Binder variants against an archaeal SRPBCC family protein

The binder covered a surface of the target, an archaeal SRPBCC family protein, where a helix runs beside strands and loops. Leucines, prolines and a valine make much of that surface nonpolar, while arginines and lysines add positive charge. All structures and binding effects here were computed rather than measured, and may be mistaken.

Target sequence: MDPHLDGGASQRNVVTFTVEASRTVPYTVEQAWSVLDGFSDVAEWSNSIHRSWQEGDGPTTGIGAERGCELLPGRIVHERIVDYEQASHMRVEVSRSEGLPIASMITDYHVEADGPNATRVSGQASLELSLPPVLLKALQARLDAKLSERIEQAFADLEHELNRRFG

Starting sequence of the 85-residue helical minibinder: MKLITREELEELAKGIEREDRREFVLKVMNRILDDGTEVTPEEVKELFKRFRENPKEYMYYFGDAYEILFDEPPDPEYFMKLLED

Predicted complex (target, then binder):
């Protein structure tokens, strides 16, 4: 059990959500990867992130790279790359959060050539939320839909950034 | 099983000290009832008890619920005031 993410046991449920999305973009694997690989620059392309920054003195990308992302004032996630293969995939783990009911979150990003000038970008996220039972009961169906919408939007934002850089 | 009425919800919300927090919480809880979620008085009593014990933590939970239910976050400056003691 991760004591940093355990918000107390007896009055809250933890619900696991798994969402996924993919799309093919008319850019090379190296082009698509270059956006993801700017790990601490995610706020420059993602419309759902207000600010982002590198944390610590470690690498800027690859295993051990850390970033902070402020979604809204007082709502911050801290993330670390925990598995990595250049121009292929990365696994990002939320190491802690502030102002958000995240018990755990892992996101896997993949890029794979889909012909000489196109790339399939895909992602799978597993998210556990810790909310008071009444609120969790009220929100469950909407949370499934909203999380699916957010991952789809993240890939739309990624394609928009590719268009801007390489279009 | 007895479900909470709007009148009971409003009465229990009087235990939330600050009027601004109470209004926000009631907006969220009334929307939950509007959506047809089955909620009992005992569930609300426990939720509001926990709120009084940890106001900042539970304001974040209600803020999360607001965002999901209304498809937009609450105004950031307004919400930060709700968090302040």
């Amino acid at each position: 059990m991760d004591p940093h993410l355990d918000g107390g046991a007896s009055q809250r449920n933890v619900v696991t959500f798994t969402v996924e999305a993919s799309r093919t973009v008319p850019y090379t694997v190296e082009q698509a990867w270059s956006v993801l690989d700017g790990f601490s620059d995610v706020a420059e392309w993602s419309n759902s992130i207000h600010r982002s920054w590198q944390e610590g003195d470690g690498p800027t990308t690859g295993i051990g790279a850390e970033r902070g992302c402020e979604l809204l004032p007082g709502r911050i996630v801290h993330e670390r790359i925990v598995d990595y293969e250049q121009a292929s995939h990365m696994r990002v783990e939320v190491s802690r959060s502030e102002g958000l009911p995240i018990a755990s979150m892992i996101t896997d990003y993949h890029v794979e050539a889909d012909g000489p000038n196109a790339t399939r970008v895909s992602g799978q996220a597993s998210l556990e939320l810790s909310l008071p039972p009444v609120l969790l009961k009220a929100l469950q169906a909407r949370l499934d839909a909203k999380l699916s919408e957010r991952i789809e939007q993240a890939f739309a934002d990624l394609e928009h950034e590719l268009n801007r850089r390489f279009g | 099983m007895k479900l909470i009425t709007r009148e009971e919800l409003e009465e229990l919300a009087k235990g939330i000290e600050r009027e601004d927090r109470r209004e926000f919480v009631l907006k969220v809880m009334n929307r939950i009832l509007d959506d047809g979620t089955e909620v009992t008085p005992e569930e609300v009593k426990e939720l509001f008890k926990r709120f009084r014990e940890n106001p900042k933590e539970y304001m974040y939970y209600f803020g999360d619920a607001y965002e999901i239910l209304f498809d937009e976050p609450p105004d950031p400056e307004y919400f930060m005031k709700l968090l302040e003691d």

Each step applied a set of binder mutations to the baseline, the best design up to that point.

Step 1 changed Arg31 to Gln in helix 2, and Tyr60 to Ile and Tyr61 to Asn in helix 4. Arg31 had sat near target Arg142 and Tyr60 against target Gly99, while Tyr61 had hydrogen-bonded to target Arg12 and covered target Pro101, Leu131 and Pro132. With these mutations, predicted binding improved, and the variant became the baseline. Ile60 had no lasting contact, and Asn61 kept only target Leu131 and Pro132. Relief of the repulsion between the arginines may have outweighed those losses, though no mutation was tested alone.

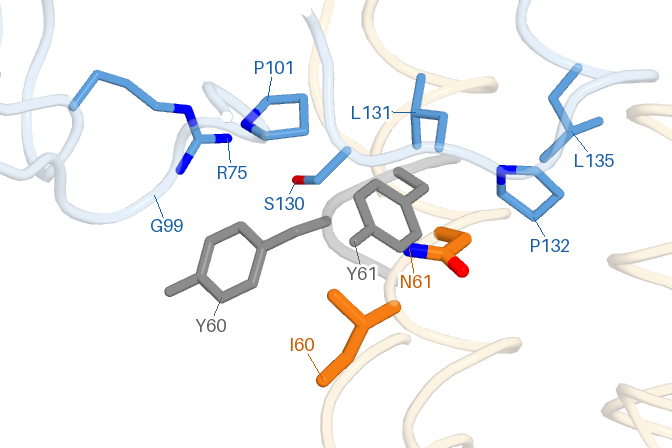
Tyr61 to Asn and Tyr60 to Ile near target Gly99, Pro101, Leu131 and Pro132, with old side chains gray, new ones orange and target residues blue. In every panel, a dashed line is a polar contact in that particular model; the text counts only contacts that most of the models share.

Step 2 changed Asn61 to Tyr, Asp64 to Phe and Glu67 to Asp, all in helix 4. Asn61 had touched target Leu131 and Pro132, Asp64 had rested on target Pro101, and Glu67 had paired with target Arg75. According to the model, the set likely enhanced binding greatly, and it was carried forward as the baseline. Phe64 reached target Pro101, Leu129, Leu131, Leu139 and Leu143, Tyr61 recovered its earlier contacts, and Asp67 formed salt bridges with target Arg75 and Arg150. Burying an aromatic ring among leucines, in place of a carboxylate that prefers water, plausibly contributed.

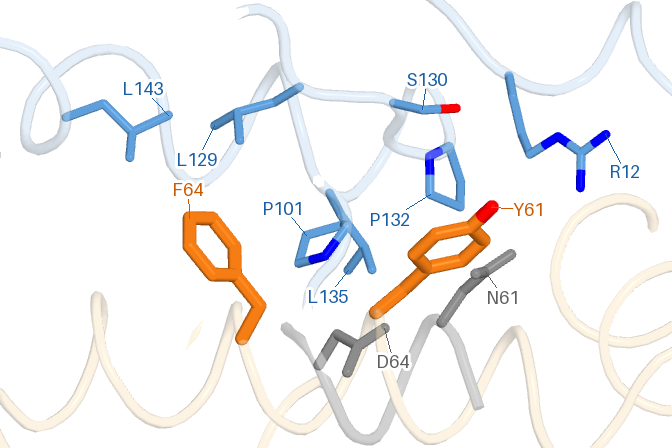
Asn61 to Tyr and Asp64 to Phe among target Arg12, Pro101, Leu129, Pro132 and Leu143.

Step 3 changed Leu47 to Val in helix 3, Glu57 to Gln in helix 4 and Asp71 to Gly in the following loop. Leu47 had touched target Pro132 and Val134, and the acids had paired with target Arg12 and Lys146, respectively. The predicted consequence for complex formation was negligible, and the baseline stayed. Val47 kept the same nonpolar partners while the salt bridges disappeared, suggesting that these ion pairs added little.

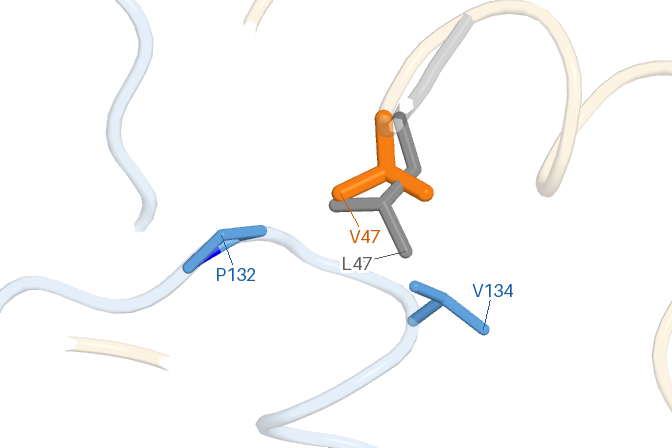
Leu47 to Val beside target Pro132 and Val134.

Step 4 changed Ile32 to Ser in helix 2, Tyr61 to Asp and Phe64 to Lys. Ile32 had touched target Ala138, Tyr61 had lain against target Arg12 and nearby nonpolar residues, and Phe64 had occupied the target's leucine cluster. These mutations probably impaired binding severely, as modelled. Asp61 formed a salt bridge with target Arg12, but Lys64 retained only target Pro101. A charged side chain was presumably a poor substitute for the ring among the leucines.

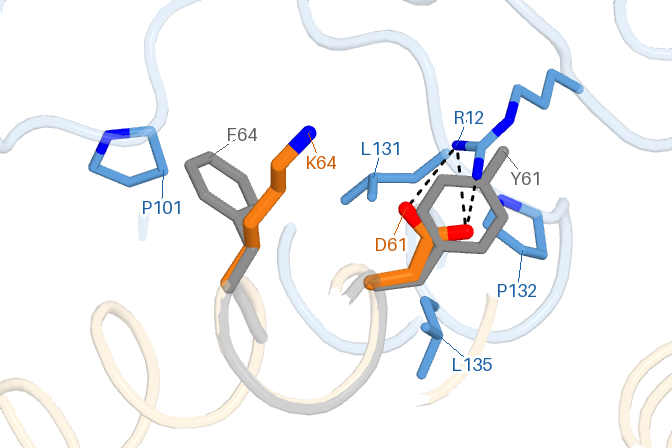
Tyr61 to Asp and Phe64 to Lys near target Arg12, Pro101 and Leu131, with the old binder overlaid on the new pose.

Step 5 changed Leu47 to Tyr and, in helix 4, Gly63 to Gln and Ile68 to Ala. Leu47 had met target Pro132 and Val134, Gly63 had made a backbone hydrogen bond with target Arg75, and Ile68 had lain along target Leu139, Arg142, Leu143 and Lys146. Compared with the baseline, the variant was predicted to have reduced affinity. Tyr47 reached target Leu135 as binder Phe62 lost it, the hydrogen bond vanished, and Ala68 kept only the leucines. Thinner packing along the target helix was one likely cost.

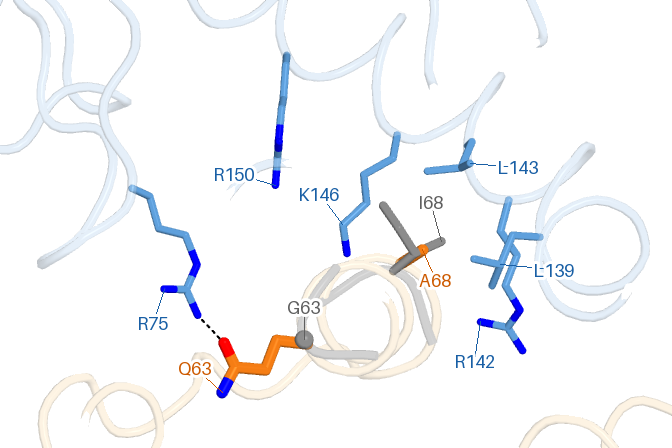
Ile68 to Ala and Gly63 to Gln near target Arg75, Leu139, Arg142 and Leu143.

Step 6 changed Glu43 to Phe in helix 3, with Phe62 to Leu and Phe64 to Ile. Glu43 had touched target Val134 and paired with target Lys137, Phe62 had covered target Leu135, and Phe64 had filled the leucine cluster. Under these mutations, computed binding suffered heavily. Leu62 kept its partner, but Phe43 could form no salt bridge and Ile64 reached only target Pro101. Being nonpolar seemed insufficient at position 64 without the length to reach the leucines.

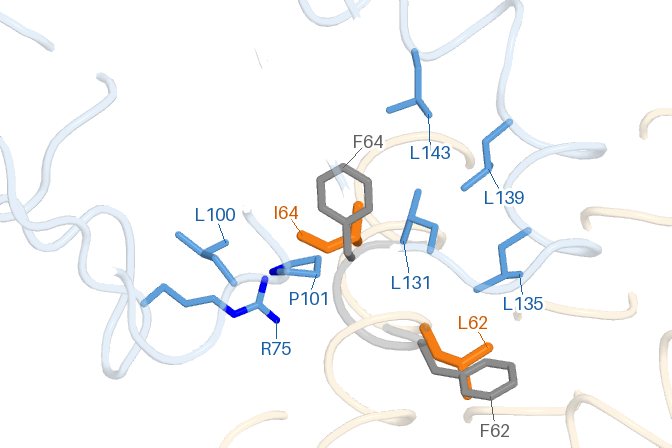
Phe64 to Ile and Phe62 to Leu near target Pro101, Leu131, Leu135 and Leu139.

Step 7 changed Glu43 to Tyr, Asp67 to Gln and Leu69 to Met. Glu43 had paired with target Lys137 and Asp67 with target Arg75 and Arg150, while Leu69, in helix 4, had touched target Leu139 and Arg142. The model indicated that the set likely diminished binding. Tyr43 turned to target His4, Leu5 and Pro133, Gln67 hydrogen-bonded to target Arg75, and Met69 kept only target Leu139. The new contacts apparently did not repay the removal of acids facing a positive surface.

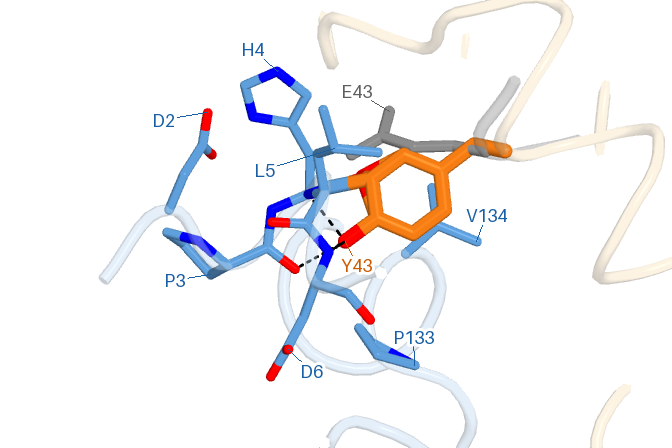
Glu43 to Tyr near target His4, Leu5, Pro133 and Val134.

Step 8 changed Arg50 to Lys in helix 3, Asp67 to Glu and Asp71 to Gly. Arg50 had leaned on target Gln11, Asp67 had bridged target Arg75 and Arg150, and Asp71 had paired with target Lys146. For complex formation, the computed result was no appreciable difference, so the baseline stood. Lys50 lost steady contact and Gly71 made a backbone hydrogen bond with target Lys146. Glu67 still paired with the arginines, suggesting that charge mattered more than length there.

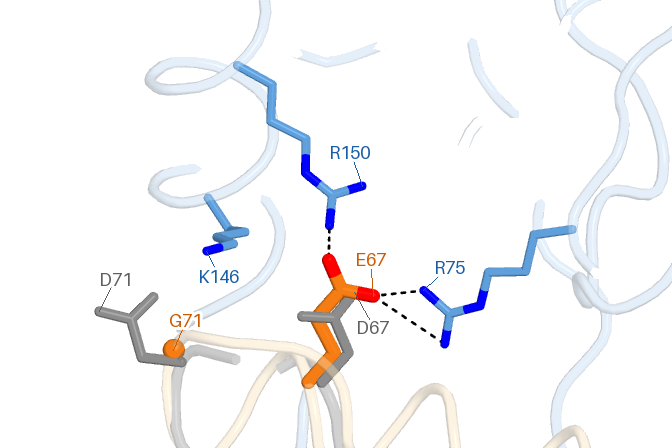
Asp67 to Glu and Asp71 to Gly beside target Arg75, Lys146 and Arg150.

Step 9 changed Asp35 to Tyr in helix 2, Phe64 to Met and Ile68 to Asp. Asp35 had paired with target Arg142, Phe64 had sat among the leucines, and Ile68 had lined the target helix. By prediction, this combination probably impaired binding. Tyr35 merely rested on target Arg142, and Met64 missed target Leu131 and Leu139. Asp68 gained salt bridges with target Arg142 and Lys146, but holding its charge against target Leu139 and Leu143 may have been costly.

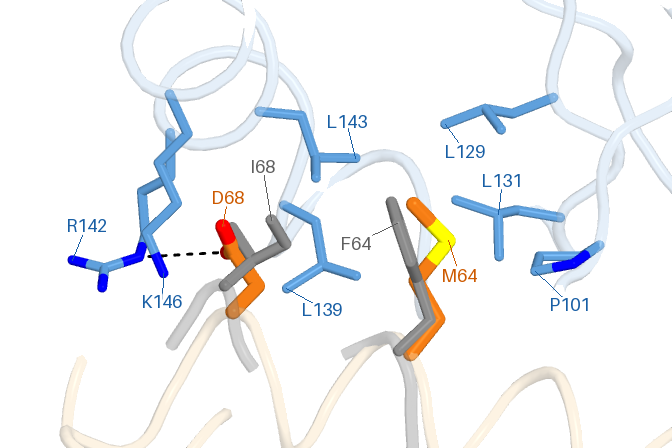
Ile68 to Asp and Phe64 to Met near target Pro101, Leu139, Arg142 and Lys146.

Step 10 changed Thr37 to Ile in the loop after helix 2, Phe62 to Leu and Asp67 to Asn. Thr37 had touched target Lys137 and Ala138, Phe62 had met target Leu135, and Asp67 had bridged target Arg75 and Arg150. Affinity was predicted to fall relative to the baseline. Ile37 and Leu62 kept those partners, whereas Asn67 only grazed the basic residues. Asparagine resembles aspartate in size, so the missing charge was a likely cause.

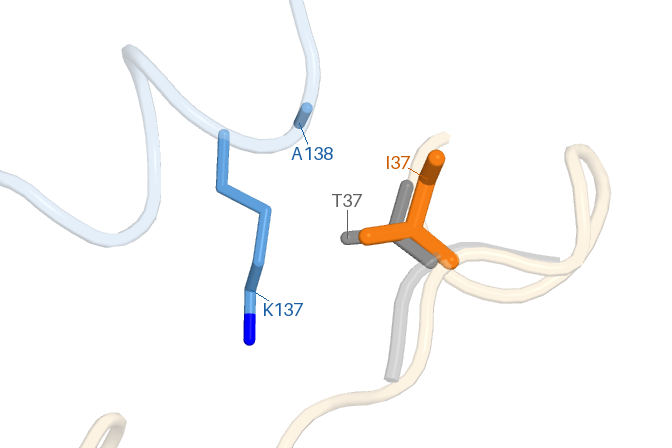
Thr37 to Ile beside target Lys137 and Ala138.

Step 11 changed Asp35 to Leu, Glu57 to Gln and Phe64 to Trp. The acids had paired with target Arg142 and Arg12, respectively, and Phe64 had occupied the leucine cluster. For this set, modelled binding suffered. The salt bridges were gone, while Trp64 kept the old ring's partners except target Leu139. The larger ring may have fitted less well, or the charge at position 35 may have mattered.

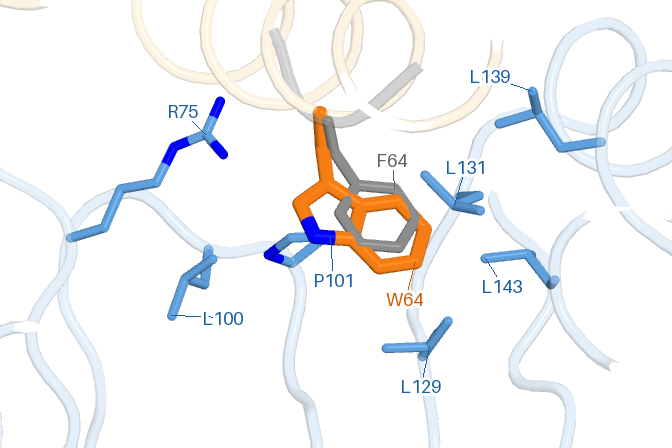
Phe64 to Trp among target Pro101, Leu129, Leu131, Leu139 and Leu143.

Step 12 changed Tyr61 to Pro, Leu69 to Arg and Asp71 to Gly. Tyr61 had contacted target Arg12, Pro101, Leu131 and Pro132, Leu69 had touched target Leu139 and Arg142, and Asp71 had paired with target Lys146. Going by the model, the mutations likely had little effect on binding, and the baseline was retained. Pro61 touched only target Arg12 and Pro132, Arg69 approached the similarly charged target Arg142, and binder Asp67 lost its bridge to target Arg75. The contacts did not explain this tolerance.

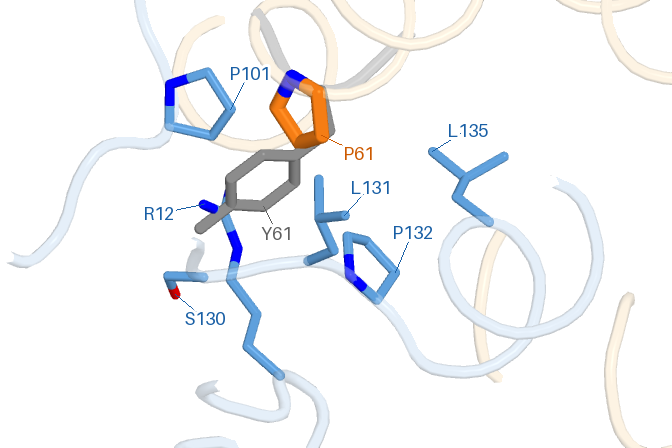
Tyr61 to Pro near target Arg12, Pro101, Leu131 and Pro132.

Step 13 changed Met29 to Ile in helix 2, Thr37 to Trp, and Glu46 to Ser in helix 3. Met29 had brushed target Val134, Thr37 had met target Lys137 and Ala138, and Glu46 had touched target Gln11. The expected consequence for the complex was neither gain nor loss, leaving the baseline in place. Trp37 kept the same partners, while Ile29 and Ser46 made little contact. These positions appeared peripheral.

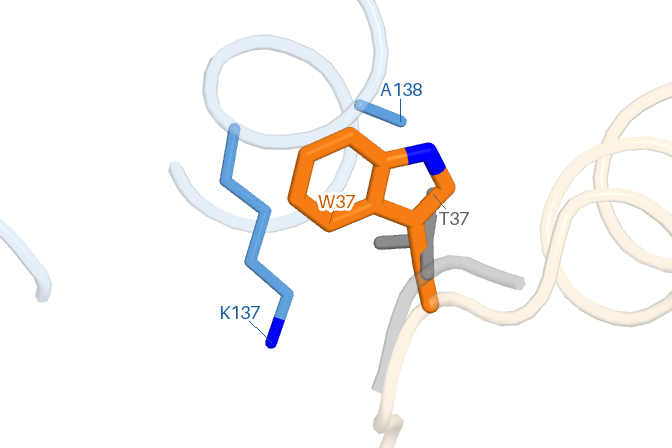
Thr37 to Trp beside target Lys137 and Ala138.

Step 14 changed loop residue Glu38 to Asp, Leu47 to Phe and Ile68 to Leu. Glu38 had made a backbone hydrogen bond with target Lys137, Leu47 had touched target Pro132 and Val134, and Ile68 had lined the target helix. In the model, the set probably weakened binding. Asp38 kept the hydrogen bond, but Leu68 lost target Arg142. Phe47 reached target Leu135 while binder Phe62 lost it, echoing step 5 and suggesting that a ring at position 47 crowded its neighbours.

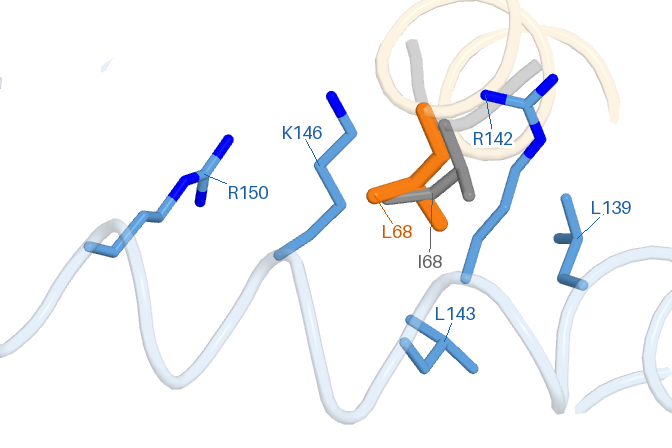
Ile68 to Leu beside target Leu139, Arg142, Leu143 and Lys146.

Step 15 changed Glu43 to Thr, Phe64 to Ile and Ala65 to Thr. Glu43 had paired with target Lys137, Phe64 had filled the leucine cluster, and adjacent Ala65 had nestled against target Leu135 and Leu139. Against the baseline, affinity was predicted to drop sharply. Thr43 lacked the salt bridge, Ile64 again touched only target Pro101, and Thr65 lost target Leu135. As in step 6, leaving the leucines uncovered was a likely cause.

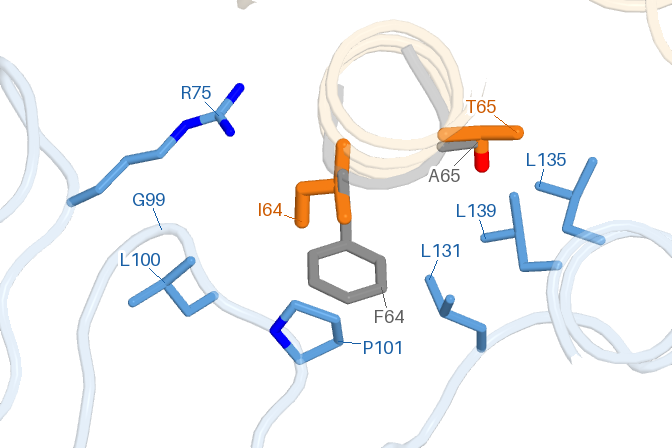
Phe64 to Ile and Ala65 to Thr near target Pro101, Leu131, Leu135 and Leu139.

The best design overall was the step 2 variant, which had a confidently modelled interface and was predicted to bind far better than the start. Its net mutations were Arg31 to Gln, Tyr60 to Ile, Asp64 to Phe and Glu67 to Asp.

Final sequence: MKLITREELEELAKGIEREDRREFVLKVMNQILDDGTEVTPEEVKELFKRFRENPKEYMIYFGFAYDILFDEPPDPEYFMKLLED

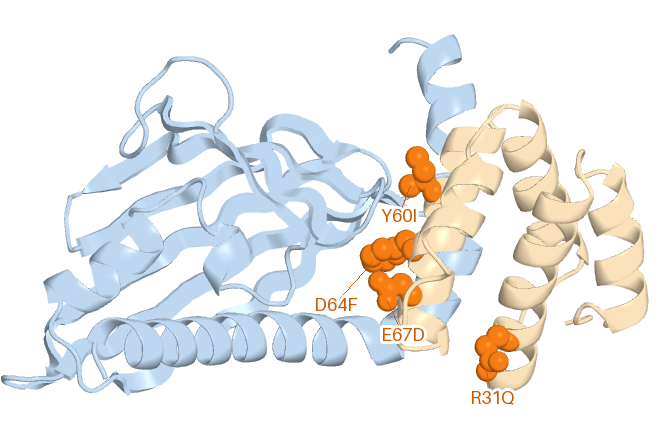
The final complex, with the target pale blue, the binder pale orange and side chains that differ from the start as orange spheres.

Mutations always came in groups, so preferences at single positions remained inferences. The predictions favored a binder whose helix 4 carried the interface, with Phe64 reaching into the target's leucine cluster. Variants with Met or Trp there fared worse, and those with Ile or Lys far worse. Around it they favored Ile68 along the target helix and, less certainly, Phe62 and a small Ala65. Tyr61 made broad contact, but a variant with Pro there ranked about the same.

For the target's positive residues, the predictions favored Asp or Glu at binder position 67, with weaker support for acids at 35 and 43 and a neutral residue at 31. Binder positions 29, 46, 50, 57 and 71 tolerated the substitutions tried, and 47 suited Leu or Val. The changes to avoid, by these predictions, were a short or charged side chain at 64, a neutral amide at 67, replacement of Ile68 and an aromatic ring at 47.